The target is a putative RNase H-like nuclease of the bacterial HicB family, or possibly one domain of it. Its site spans strands, loops and a helical face, mixing acidic side chains with hydrophobic patches.

Target sequence: MRKHKFKVILEQDENDGGYTVTVPALPGCITEGDTIQEALENAQEAIRGYLEALQIQGRPLPEKDIQLFYGEVEVSL

The starting design, an 83-residue minibinder: SRELRRALRPLRKIFRAARLIREGKLEPTEEVHQEARRLLNQIIDVYENAPVKTIKLRQALSNGKLYFDLVKYLYEEWKKANQ

Folding the sequences together gives this model.
Amino acid sequence: MRKHKFKVILEQDENDGGYTVTVPALPGCITEGDTIQEALENAQEAIRGYLEALQIQGRPLPEKDIQLFYGEVEVSL
Amino acid sequence: SRELRRALRPLRKIFRAARLIREGKLEPTEEVHQEARRLLNQIIDVYENAPVKTIKLRQALSNGKLYFDLVKYLYEEWKKANQ
Repeated sequence: MRKHKFKVILEQDENDGGYTVTVPALPGCITEGDTIQEALENAQEAIRGYLEALQIQGRPLPEKDIQLFYGEVEVSL
Repeated sequence: SRELRRALRPLRKIFRAARLIREGKLEPTEEVHQEARRLLNQIIDVYENAPVKTIKLRQALSNGKLYFDLVKYLYEEWKKANQ
């Protein structure tokens, strides 16, 4: 069986200490976890469910993942 | 945010129900369908009462509707097969 990789972004909530996970290649695919490991496990499940829901609804699956780059810019206020 | 986390927890429960149904580990009965609707309503309530409708909160709502529609579809197919 072929395995597919999807890039994910984890953001930590300063007040909760938990993580929100979004998937750039899958608009609207979002989940959470209390630890990084839990968040990644939940993301795997959410991605699979998202793709299966698209298939059942006859919607196209993404053909390519998205390239992501990290950058910083400084602004003055 | 606390609103986003409050929406994401019921969201996770809905997609886990859909997964368990597809794996044959949960029967998609009327009760399962009603619980999924209750969970979606929780997400809707968080969204409607949030002071700021962030992009991530809208994504949680949209995804909740997607997973609820999947559970509803599986319930309706189960219901046809059990008549």

None of these binders has been made or tested; structures and outcomes alike are computed. Every mutation is in the binder, and each variant is compared with the working design, the best so far.

## Variant 1

Q: What do phenylalanine 15 to threonine, in helix 1, and alanine 60 to methionine, in helix 3, do? The start has no reliable pose, so its contacts are unknown.

A: Predicted binding is about the same. Thr15 finds no steady partner, and Met60 only grazes target Ile30.

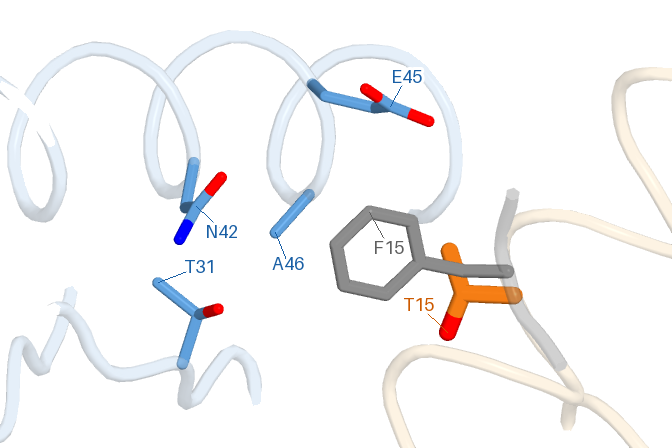
Phenylalanine 15 (gray) to threonine (orange), with target Thr31, Glu45 and Ala46 in blue. The close-ups each come from a single predicted structure, whose polar contacts are dashed; only those that persist from model to model count as bonds in the text.

## Variant 2

Q: What about arginine 2 to glutamate, in helix 1, with tyrosine 67 to leucine, in helix 3?

A: The modelled interaction holds level. Leu67 rests against target Gly49, while Glu2 makes no lasting contact.

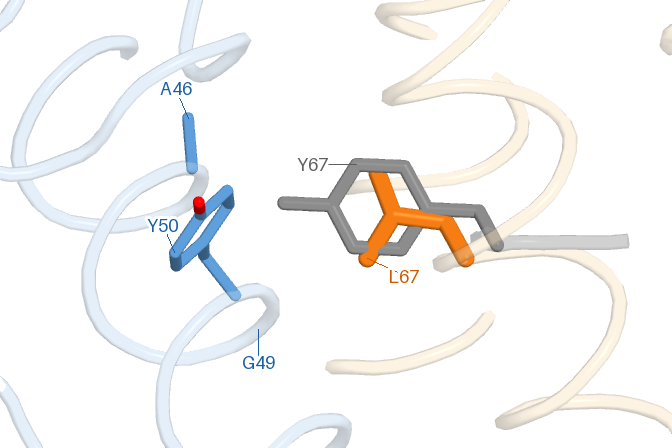
Tyrosine 67 to leucine, with target Ala46, Gly49 and Tyr50.

## Variant 3

Q: How do serine 1 to arginine, arginine 12 to threonine and lysine 56 to valine fare?

A: The prediction hardly moves. These mutations, at the N-terminus and in helices 1 and 3, leave the pose uncertain.

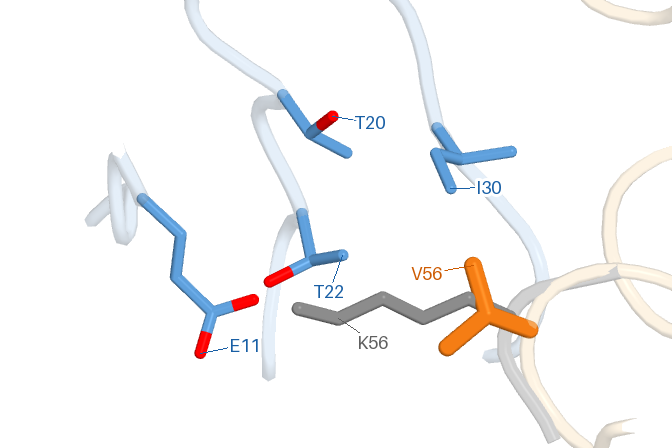
Lysine 56 to valine, with target Glu11, Thr20 and Ile30.

## Variant 4

Q: What if helix 1 takes phenylalanine 15 to histidine and glutamate 23 to lysine?

A: Predicted binding is essentially unchanged, with no dependable contacts to interpret.

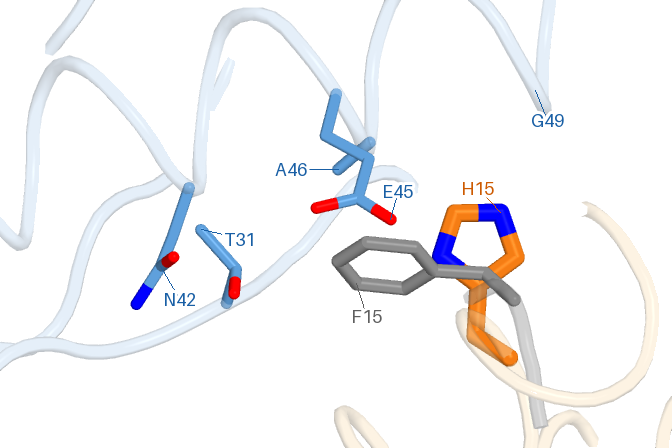
Phenylalanine 15 to histidine, with target Thr31, Glu45 and Ala46.

## Variant 5

Q: What comes of tyrosine 67 to leucine and leucine 70 to valine, both in helix 3?

A: There is no clear predicted gain or loss, so the start remains the working design. Leu67 meets target Gly49 and Val70 meets target Ala53 and Ile56, without evident benefit.

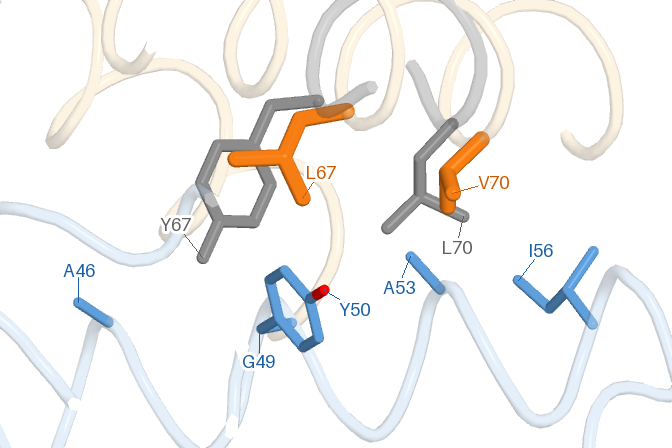
Tyrosine 67 to leucine and leucine 70 to valine, with target Gly49, Ala53 and Ile56.

## Variant 6

Q: What about arginine 5 to lysine in helix 1, with asparagine 63 to glycine and leucine 74 to arginine in helix 3?

A: The predicted gain is large, and all three enter the working design. Lys5 forms a salt bridge with target Asp16, Arg74 forms one with target Glu52, and Gly63 brushes target Gly28. Charge pairing may anchor both helices while glycine allows a close approach, but no mutation can be credited alone.

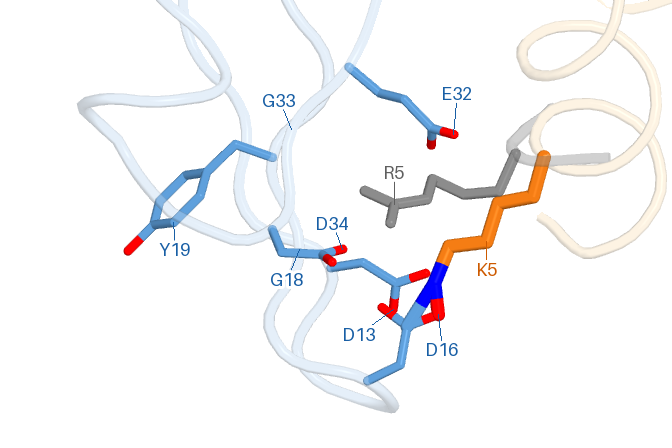
Arginine 5 to lysine, with target Asp13, Asp16 and Glu32.

## Variant 7

Q: How do leucine 11 to histidine, lysine 56 to tyrosine and glutamine 59 to isoleucine fare? Leu11 touches target Ile30, and Gln59 target Gly28. Lys56 pairs with target Glu11 and lies across Thr20 and Ile30.

A: The modelled interaction gets much weaker, and the pose becomes uncertain. Removing a salt bridge and putting a polar ring beside target Ile30 may both contribute.

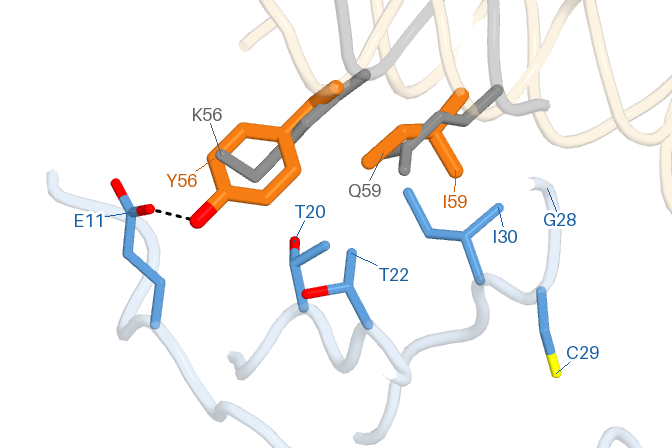
Lysine 56 to tyrosine and glutamine 59 to isoleucine, with target Glu11, Gly28 and Ile30.

## Variant 8

Q: What follows from arginine 12 to serine and arginine 22 to tryptophan? These helix 1 arginines pair with target Glu32 and Glu52 respectively, though Arg22 also lies against the target's like-charged Arg48.

A: A large predicted loss follows. Ser12 has no stable contact, and Trp22 leans on target Gly49 and Glu52. That packing apparently cannot replace the salt bridges, and some packing elsewhere disappears too.

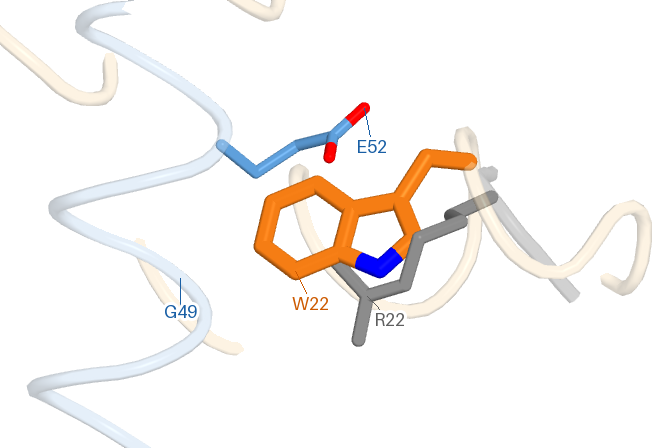
Arginine 22 to tryptophan, with target Gly49 and Glu52 and the old binder overlaid on the new pose.

## Variant 9

Q: What do glycine 63 to isoleucine, leucine 66 to proline and arginine 74 to isoleucine do to helix 3? Gly63 skims target Gly28, Leu66 contacts target Tyr50 and Ala53, and Arg74 pairs with target Glu52.

A: Modelled binding gets far weaker, with no trustworthy pose. Crowding at 63 or the missing charge at 74 could be responsible. Proline can disturb helices, but its effect is not isolated here.

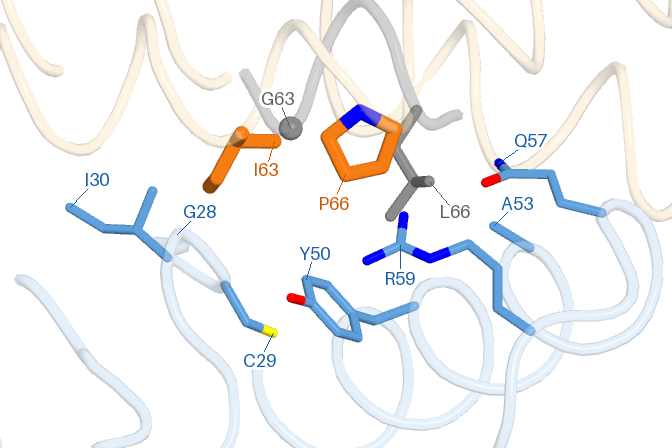
Leucine 66 to proline and glycine 63 to isoleucine, with target Gly28, Tyr50 and Ala53.

## Variant 10

Q: What about lysine 5 to glutamate, phenylalanine 15 to lysine and leucine 66 to lysine? Lys5 pairs with target Asp16, Phe15 covers target Thr31, Glu45 and Ala46, and Leu66 meets target Tyr50 and Ala53.

A: The predicted loss is large, and the binder cannot be placed reliably. Glu5 probably repels target Asp16, while the new lysines may suit hydrophobic packing poorly.

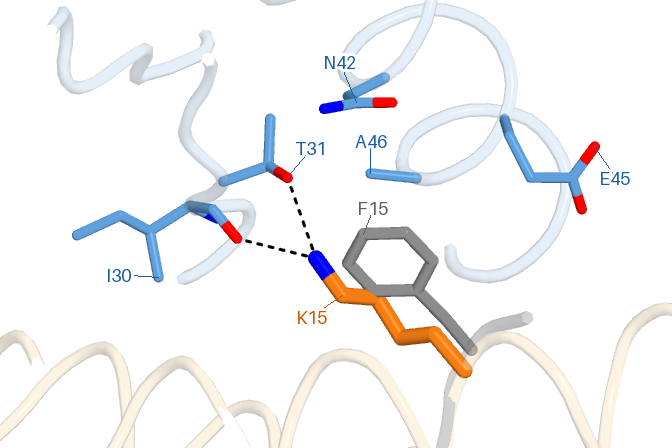
Phenylalanine 15 to lysine, with target Thr31, Glu45 and Ala46.

## Variant 11

Q: How do leucine 66 to methionine, tyrosine 67 to phenylalanine and aspartate 69 to leucine fare? Leu66 contacts target Tyr50 and Ala53, Tyr67 hydrogen-bonds to the backbone of target Ala46, and Asp69 grazes target Ile56 and Gln57.

A: They bring a large predicted loss. Met66 and Phe67 keep their packing partners, and Leu69 brushes target Gln57. Phenylalanine lacks tyrosine's hydroxyl, making the missing hydrogen bond a plausible cause. Binder Glu23 also comes near the like-charged target Glu45.

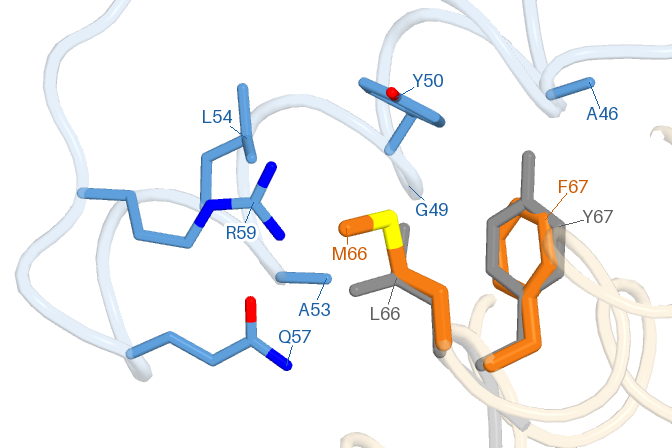
Tyrosine 67 to phenylalanine and leucine 66 to methionine, with target Ala46, Tyr50 and Ala53.

## Variant 12

Q: What comes of arginine 9 to alanine and lysine 56 to glycine? Arg9 just reaches target Glu32, while Lys56 engages target Glu11, Thr20 and Ile30.

A: The modelled interaction weakens sharply. Ala9 has no steady partner, and Gly56 only skims target Ile30. Losing lysine's salt bridge and long packing surface is the likelier cause.

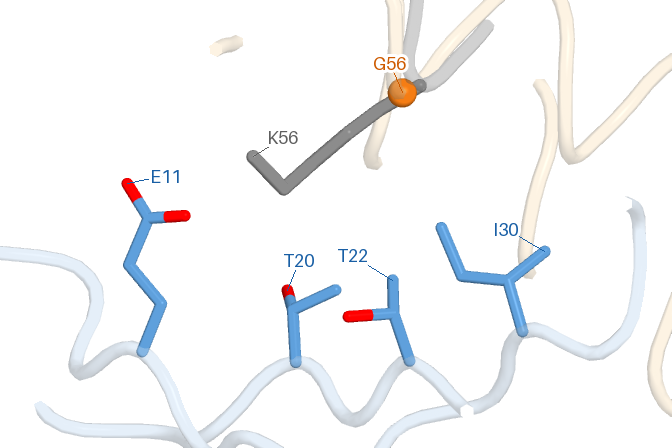
Lysine 56 to glycine, with target Glu11, Thr20 and Ile30.

## Variant 13

Q: What if helix 3 takes glutamine 59 to tyrosine, aspartate 69 to leucine and leucine 70 to phenylalanine? Gln59 touches target Gly28, Asp69 grazes target Ile56 and Gln57, and Leu70 nestles among target Gly49, Glu52, Ala53 and Ile56.

A: The result is a large predicted loss. Tyr59 spreads over target Pro27, Gly28 and Ile30, and Leu69 brushes target Gln57, but Phe70 keeps only target Ile56. Several contacts elsewhere vanish, suggesting that the bulky rings shift the fit.

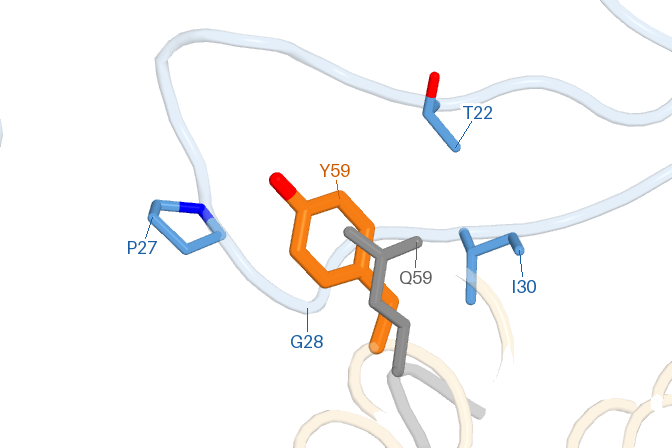
Glutamine 59 to tyrosine, with target Pro27, Gly28 and Ile30.

## Variant 14

Q: What do leucine 8 to methionine, phenylalanine 15 to arginine and leucine 66 to phenylalanine do? Leu8 lies along target Ile30, Thr31 and Glu32, Phe15 on target Thr31, Glu45 and Ala46, and Leu66 on target Tyr50 and Ala53.

A: Predicted binding gets much weaker. Met8 retains only target Ile30, Arg15 hydrogen-bonds to that residue's backbone, and Phe66 adds target Leu54. Reduced packing along helix 1 may outweigh the additions.

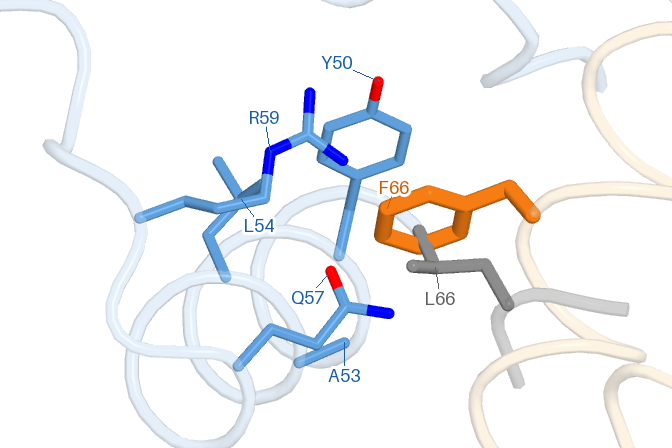
Leucine 66 to phenylalanine, with target Tyr50, Ala53 and Leu54.

## Variant 15

Q: What about arginine 16 to asparagine, alanine 60 to methionine and tyrosine 73 to tryptophan? Arg16 grazes target Glu45, Ala60 skims target Ile30, and Tyr73 rests on target Ile56.

A: A large loss is predicted. Asn16 loses contact, while Met60 presses on target Ile30 and Trp73 on target Ile56. The added bulk may displace neighbours, since Lys56 stops packing against target Thr20, and Tyr67 against target Ala46.

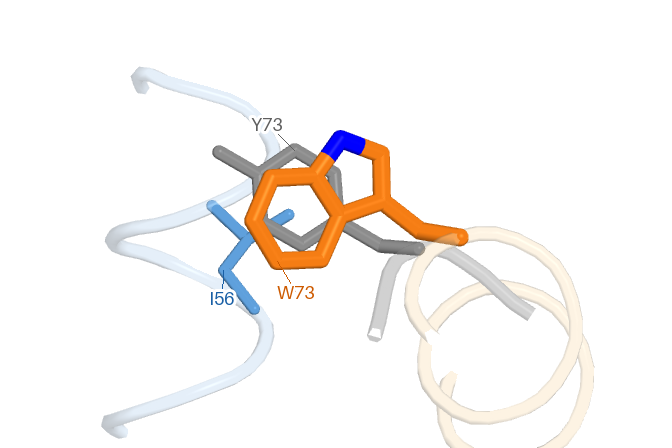
Tyrosine 73 to tryptophan, with target Ile56.

## Variant 16

Q: How do phenylalanine 15 to valine and leucine 66 to proline fare? Phe15 covers target Thr31, Glu45 and Ala46, and Leu66 meets target Tyr50 and Ala53.

A: The modelled interaction gets stronger, and both join the working design. Val15 keeps target Glu45 and Ala46, while Pro66 only brushes target Ala53. Arg12 and Arg22 gain packing against target Glu32 and Glu52 respectively, though Leu11 leaves target Ile30. Smaller side chains may let the helices settle differently, but the contacts do not fully explain the result.

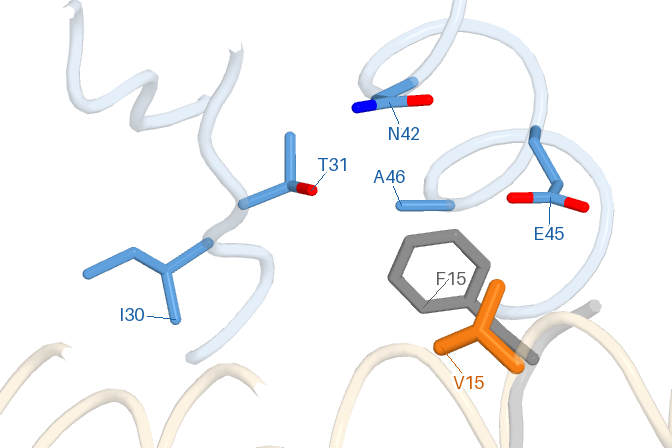
Phenylalanine 15 to valine, with target Thr31, Glu45 and Ala46.

## Variant 17

Q: What follows from lysine 56 to histidine, aspartate 69 to glycine and leucine 70 to glutamine? Lys56 engages target Glu11, Thr20 and Ile30, Asp69 grazes target Gln57, and Leu70 contacts target Glu52, Ala53 and Ile56.

A: The predicted loss is large, and no reliable pose remains. The variant probably sacrifices both a salt bridge and hydrophobic packing, and glycine may loosen helix 3.

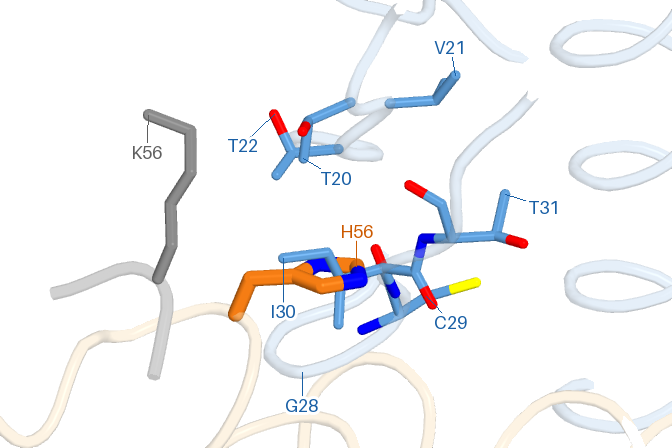
Lysine 56 to histidine, overlaid on the earlier design's pose, with target Thr20, Thr22 and Ile30.

## What this target wants

The best design overall is variant 16, a large predicted gain over the start. It carries Lys5, Val15, Gly63, Pro66 and Arg74.

Final sequence: SRELKRALRPLRKIVRAARLIREGKLEPTEEVHQEARRLLNQIIDVYENAPVKTIKLRQALSGGKPYFDLVKYRYEEWKKANQ

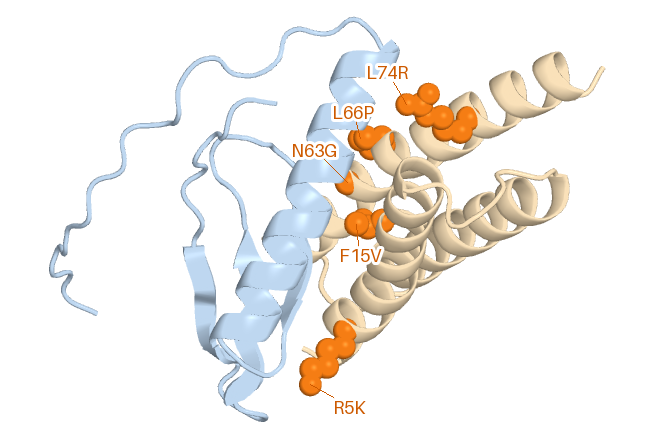
The final complex, with the target pale blue, the binder pale orange and side chains that differ from the start as orange spheres.

The predictions favor long, positive side chains facing the target's acids. Binder Lys5 pairs with target Asp16, Arg12 with target Glu32, Arg19 with target Glu45, Lys56 with target Glu11, and both Arg22 and Arg74 with target Glu52.

Between these charges, they favor closely fitting side chains. Binder Leu8 and Gln59 sit on target Ile30, a compact Val15 on target Glu45 and Ala46, and Leu70 and Tyr73 on target Ile56. Binder Tyr67 supplies both a ring for packing and a hydroxyl for the backbone of target Ala46. Small residues appear to suit binder positions 63 and 66.

The predictions argue against removing or reversing the paired charges, dropping that hydroxyl, or adding bulk along helix 3. Because the mutations come in groups, each of these preferences remains an inference.